Shaping a nanobody against a plasmid stabilization protein

The starting design is a 122-residue nanobody whose CDR3 loop lies along the first strand of its target, a plasmid stabilization protein from Campylobacterota (possibly one domain of it). Nothing here has been measured: structures and changes in binding are all a model's predictions.

Target sequence: MRIEKNPSFNDRLFSILKYIAINNPANAKNFKKELDKKITALLNMPFKYRQSIYHDDINVRDLVFKGYTITYIIDNDIIVIIDIFKWENR

Starting nanobody: QVQLQESGGGLVQPGGSLRLSCAASGFTVGSYLMSWVRQAPGEGREWVSYIRRNSNKAYYARSVKGRFTIARDNVKNTLYLLMDSLKSDDTAVYYCARASGGSSGSIGFFHWGQGTQVTVSS

Numbering is sequential along each chain and follows no antibody scheme. Binder residues 105, 106 and 108 form backbone hydrogen bonds with target Met1, Ile3 and Lys5, while binder Phe110 nestles against the strand's end. CDR2 presents positive charges to target Asp57, Asp75 and Asp77, and framework Arg45 pairs with target Asp11. Each mutant is compared with the baseline, the best design so far.

What do Gly105→Ile and Phe110→Ile do, where the glycine bonds to target Met1 and the ring touches target Glu4 through Pro7 and Val80? They are predicted to weaken binding. The mutant cannot be placed reliably, so neither replacement can be singled out.

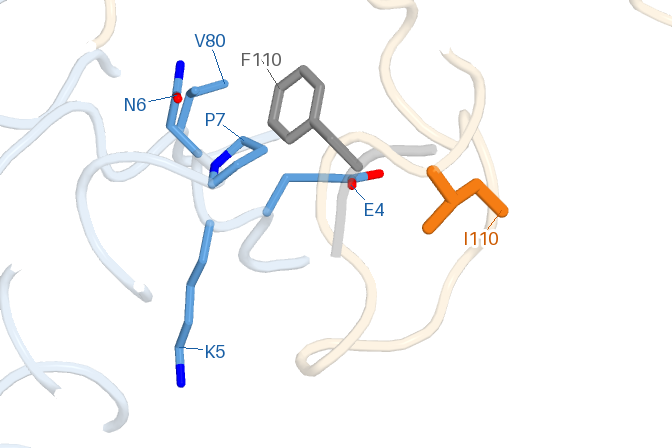
Phe110→Ile beside target Glu4 through Pro7 and Val80, with the old side chain gray, the new one orange and target residues blue. Each close-up shows one of several predicted models, with close polar atoms joined by dashes; only those that persist from model to model count as bonds in the text.

What about Phe110→Tyr with Gly101→Trp and Gly108→Gln, at glycines whose backbones bond to target Glu4 and to Ile3 and Lys5, respectively? Predicted affinity falls sharply, and no dependable pose emerges. Larger side chains may crowd the loop's close approach to the strand.

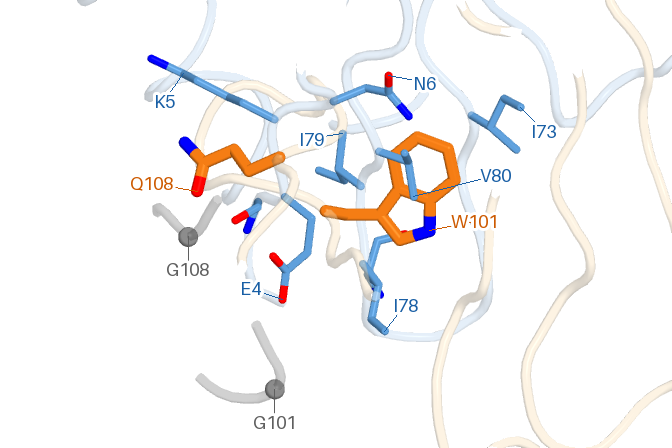
Gly101→Trp and Gly108→Gln, laid onto the earlier pose, near target Ile3 through Asn6 and Val80.

How do Tyr59→Trp, Phe109→His and Phe110→Ser fare, when Tyr59 meets target Asp57, Val60 and Ile73, and Phe109 lies against target Lys5 and Asn10? This mutant comes out behind in the prediction. Trp59 keeps the tyrosine's contacts, but His109 and Ser110 find no lasting partners, and binder Ser100 lets go of target Glu4. The trouble probably lies in CDR3.

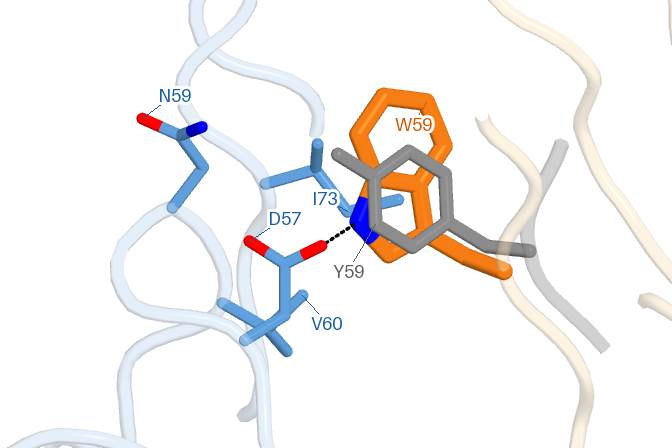
Tyr59→Trp beside target Asp57, Asn59, Val60 and Ile73.

What follows Arg53→Val and Ser106→Glu, where the arginine pairs with target Asp77 near target Arg2, and the serine's backbone bonds to target Ile3? Predicted binding is about the same, and the baseline stays. Val53 only grazes target Asp75, and Glu106 keeps the backbone bond. Relief from Arg2's like charge may offset the lost salt bridge.

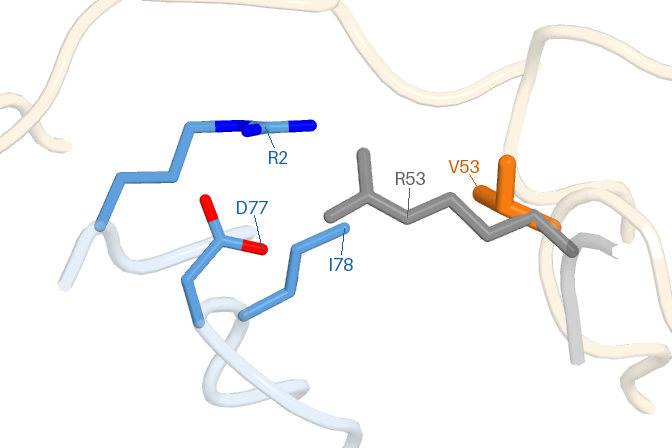
Arg53→Val near target Arg2, Asp77 and Ile78.

What happens when Ile107→Leu, at a side chain resting on target Ile3 and Lys5, joins Phe110→Asn? Predicted affinity falls. Neither new residue holds the target, and binder residues 100, 101 and 104 lose hydrogen bonds, though Trp47 and Tyr60 gain contacts. The original side chains likely help seat the loop.

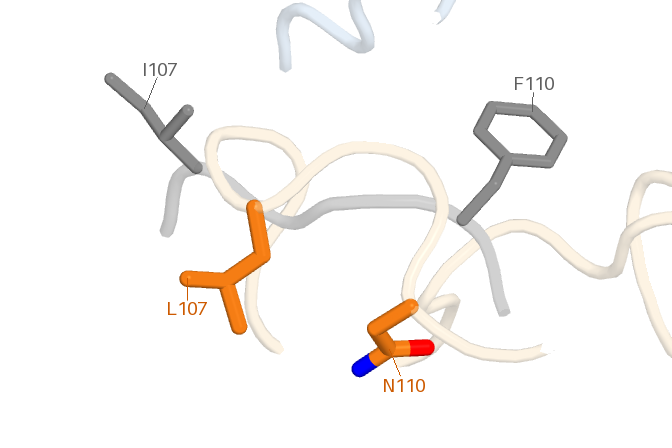
Phe110→Asn and Ile107→Leu, with the old binder laid onto the new pose.

What of Leu33→Tyr, Ser104→Phe and Gly105→Leu, where the leucine touches target Asp75 and Val80 and the other two bond to target Met1? Together they are predicted to impair binding severely. Added bulk may be responsible, but there is no trustworthy pose to show it.

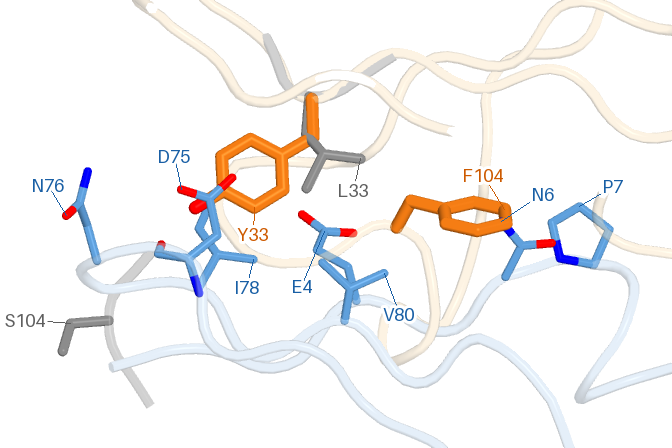
Leu33→Tyr and Ser104→Phe, laid onto the earlier pose, with target Glu4, Asp75, Ile78 and Val80.

Does Ser103→Gln matter, at a residue that only brushes target Arg2? Predicted affinity hardly moves, and the replacement is not kept. Glutamine makes the same glancing contact, suggesting that this side chain contributes little.

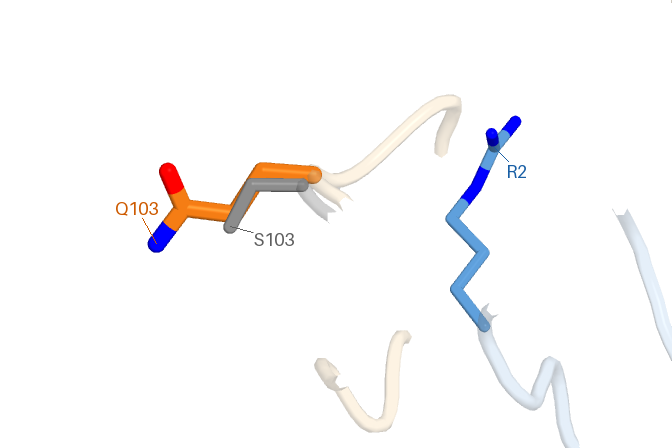
Ser103→Gln beside target Arg2.

What comes of Lys57→Asp and Gly102→Gln, where the lysine forms a salt bridge with target Asp57 and the glycine's backbone bonds to target Arg2? The pair is predicted to weaken binding, and the pose is uncertain. Two facing aspartates would plausibly repel, though Gln102 may share the blame.

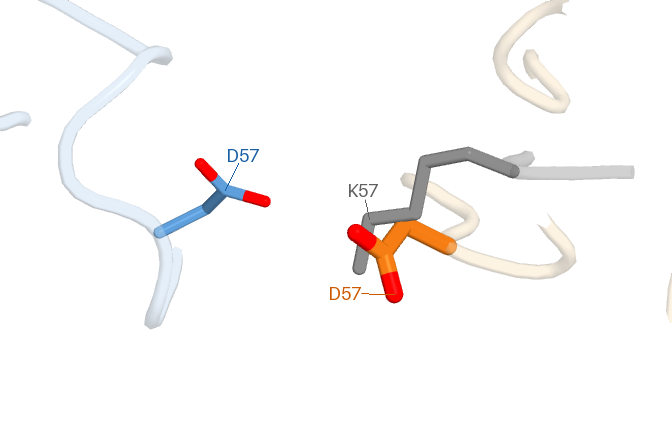
Binder Lys57→Asp beside target Asp57.

How do Tyr50→Arg, Tyr59→Phe and Gly108→Arg perform, with both tyrosines touching target Ile73 and the glycine bonding to target Ile3 and Lys5? They come out far behind in the prediction, without a reliable placement. A charge beside hydrophobic Ile73, or bulk within the backbone pairing, could be the cause.

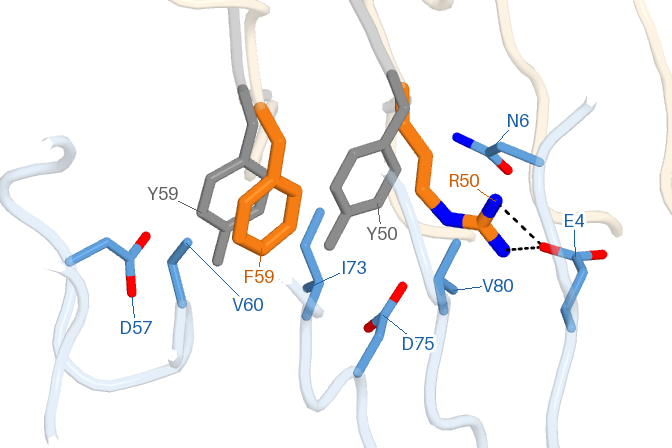
Tyr59→Phe and Tyr50→Arg near target Asp57, Val60, Ile73 and Asp75.

What does Gly105→Val do alone, at the backbone bond to target Met1? It is predicted to impair binding. Val105 loses that bond, the nanobody shifts, and binder Tyr59 parts from target Asp57. Valine branches next to the backbone and may disfavor the shape this loop needs.

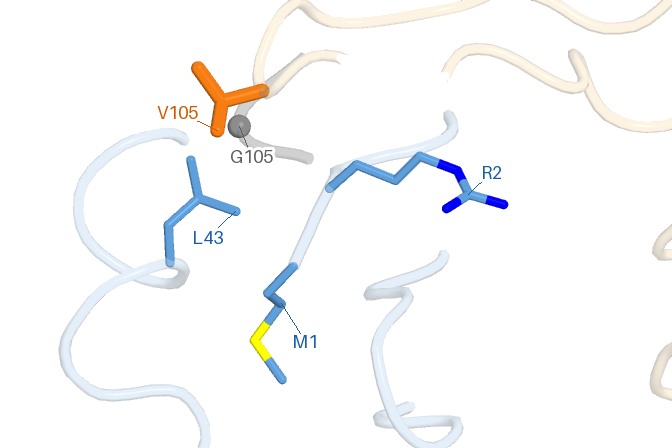
Gly105→Val near target Met1, Arg2 and Leu43.

What if Lys57→Asp comes with Tyr59→Gly, changing two residues that contact target Asp57? Predicted affinity falls steeply, and the pose is unresolved. Charge repulsion probably compounds the loss of the ring that covers target Val60 and Ile73.

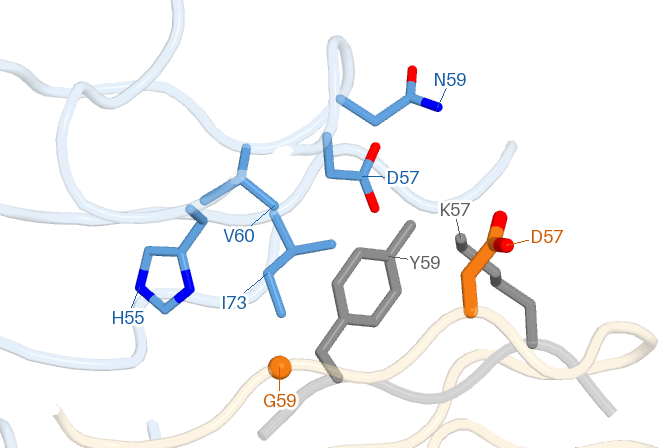
Binder Tyr59→Gly and Lys57→Asp near target Asp57, Val60 and Ile73.

How does Phe109→Asp fare, in place of a ring lying against target Lys5 and Asn10? It is predicted to strengthen binding and becomes the baseline. Asp109 forms a salt bridge with Lys5 and a hydrogen bond with Asn10. A carboxylate appears to suit these polar neighbors better than a ring that can offer neither bond.

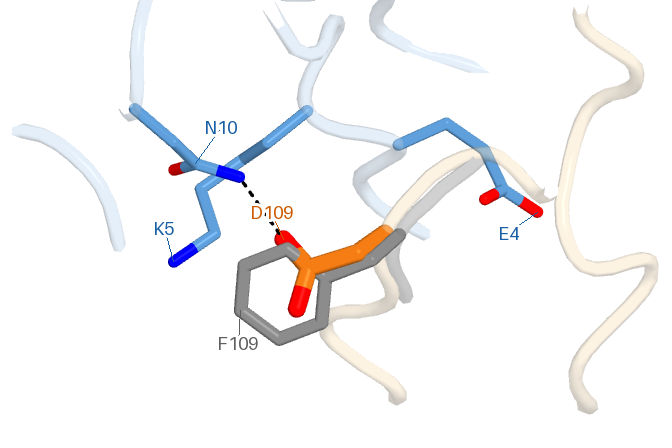
Phe109→Asp beside target Glu4, Lys5 and Asn10.

What is the effect of Ser104→Ala, which removes a hydroxyl bonded to the backbone of target Met1? Predicted binding is essentially unchanged, so the baseline keeps its serine. Ala104 lightly touches target Met1 and Arg2, and binder Tyr50 gains contact with target Asp75. The hydrogen bond seems dispensable.

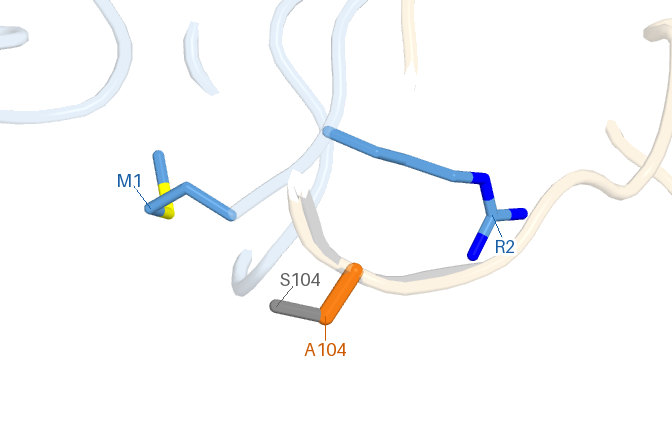
Ser104→Ala beside target Met1 and Arg2.

What about Tyr59→Phe, Ser100→Lys and Ser104→Phe, at residues hydrogen-bonded to target Asp57, Glu4 and Met1, respectively? They are predicted to weaken binding greatly. Phe59 stays in contact without its hydrogen bond, Lys100 scarcely reaches Glu4, and Phe104 has no stable partner. Binder Ser35 and Phe110 also lose contacts. Since Ser104's bond seems dispensable, the other lost bonds or the added bulk are likelier causes.

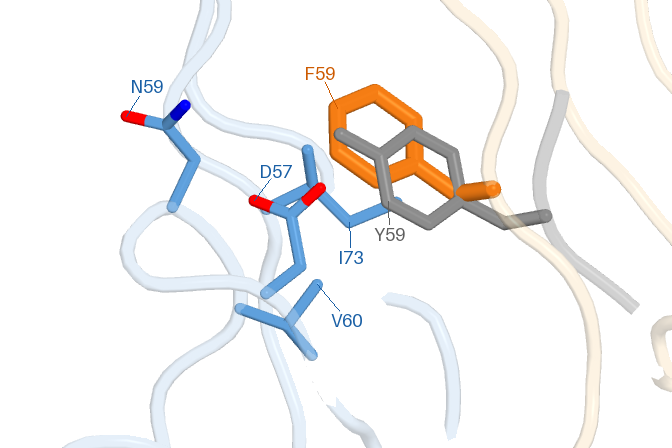
Tyr59→Phe beside target Asp57, Asn59, Val60 and Ile73.

What does Ser106→Glu do by itself, at the backbone bond to target Ile3? Predicted affinity falls. The bond disappears and the pose moves, costing binder Arg45 contacts with target Pro7 and Asp11. The earlier mutant with this replacement, which held level, had Val53 and Phe109, so context seems to matter, although the contacts do not show why.

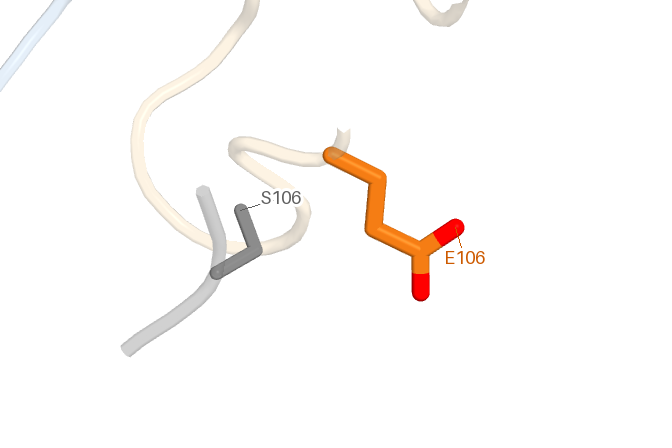
Ser106→Glu, with the old binder laid onto the new pose.

What happens with Tyr59→Trp and Ala99→Gly, where the tyrosine meets target Asp57, Val60 and Ile73 and the alanine touches target Glu4? This mutant comes out ahead in the prediction, and both replacements join Asp109 in the baseline. Trp59 keeps the hydrogen bond to Asp57 and lies against target Ile73 and Asp75. Gly99 only skims Glu4, which binder Leu33 now touches, while binder Tyr50 trades Ile73 for Asp75. The broader ring and the freed space may both help, but their effects cannot be separated.

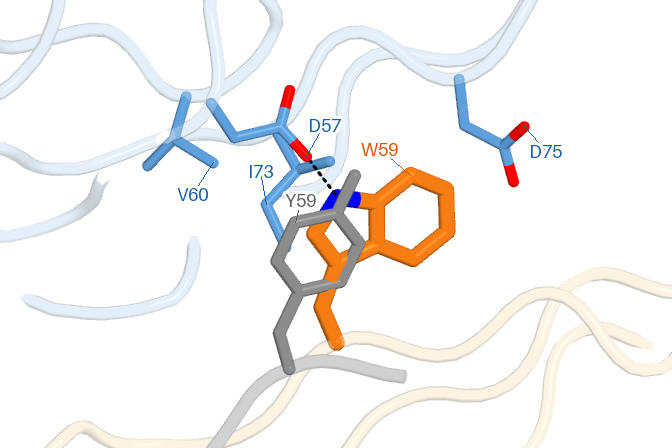
Tyr59→Trp beside target Asp57, Val60, Ile73 and Asp75.

How do Tyr32→Ala, Ser104→Ala and Gly105→Arg fare, when the tyrosine has no lasting target contact and the other two bond to target Met1? Predicted affinity rises, and all three are kept. Arg105 preserves the backbone bond, rests on target Leu43 and hydrogen-bonds to target Asn44. Ala32 stays out of contact and Ala104 is marginal. Binder Val37 and Tyr50 gain contacts, while Ile107 and Phe110 lose packing against target Lys5. Arginine's long, polar-tipped reach to the helix is a plausible explanation, though no mutant tests it alone.

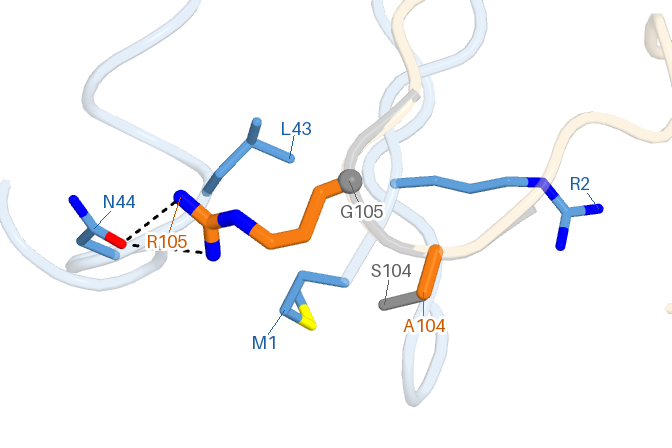
Gly105→Arg and Ser104→Ala near target Met1, Arg2, Leu43 and Asn44.

The best design carries Tyr32→Ala, Tyr59→Trp, Ala99→Gly, Ser104→Ala, Gly105→Arg and Phe109→Asp. It comes out far ahead of the start in the prediction, with a confidently modelled interface.

Final nanobody: QVQLQESGGGLVQPGGSLRLSCAASGFTVGSALMSWVRQAPGEGREWVSYIRRNSNKAWYARSVKGRFTIARDNVKNTLYLLMDSLKSDDTAVYYCARGSGGSARSIGDFHWGQGTQVTVSS

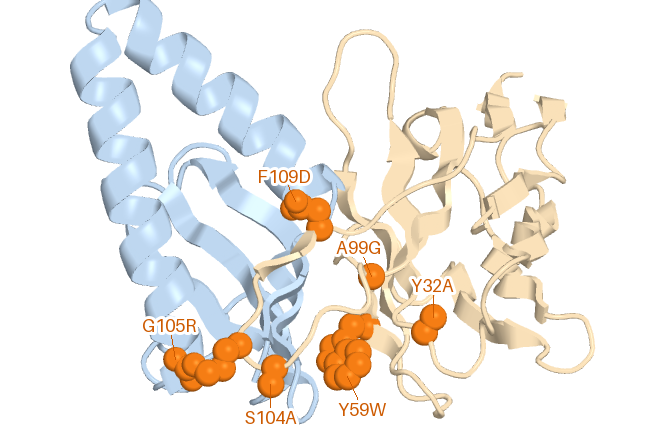
The final complex, with the target pale blue, the binder pale orange and side chains that differ from the start as orange spheres.

What does this target want from a binder? The predictions favor a CDR3 backbone paired with target Met1 through Lys5, with small residues at 100, 101, 102, 106 and 108 and hydrophobic Ile107 and Phe110 alongside. Every mutant replacing Phe110 falls behind, although each carries other changes. The clearest single gain is aspartate at 109, facing target Lys5 and Asn10. In CDR2, the predictions favor keeping Lys57 opposite target Asp57, and an aromatic hydrogen-bond donor at 59. Binder Arg45 and Arg52 also supply salt bridges but are untested. Arginine at 105 and glycine at 99 belong to favored combinations, while 103 and 104 tolerate modest changes.

The predictions disfavor valine at 105 and, alongside Asp109, glutamate at 106. Combined replacements also argue, less directly, against isoleucine or leucine at 105, phenylalanine at 104, aspartate at binder position 57, and bulky substitutes for the glycines at 101, 102 and 108.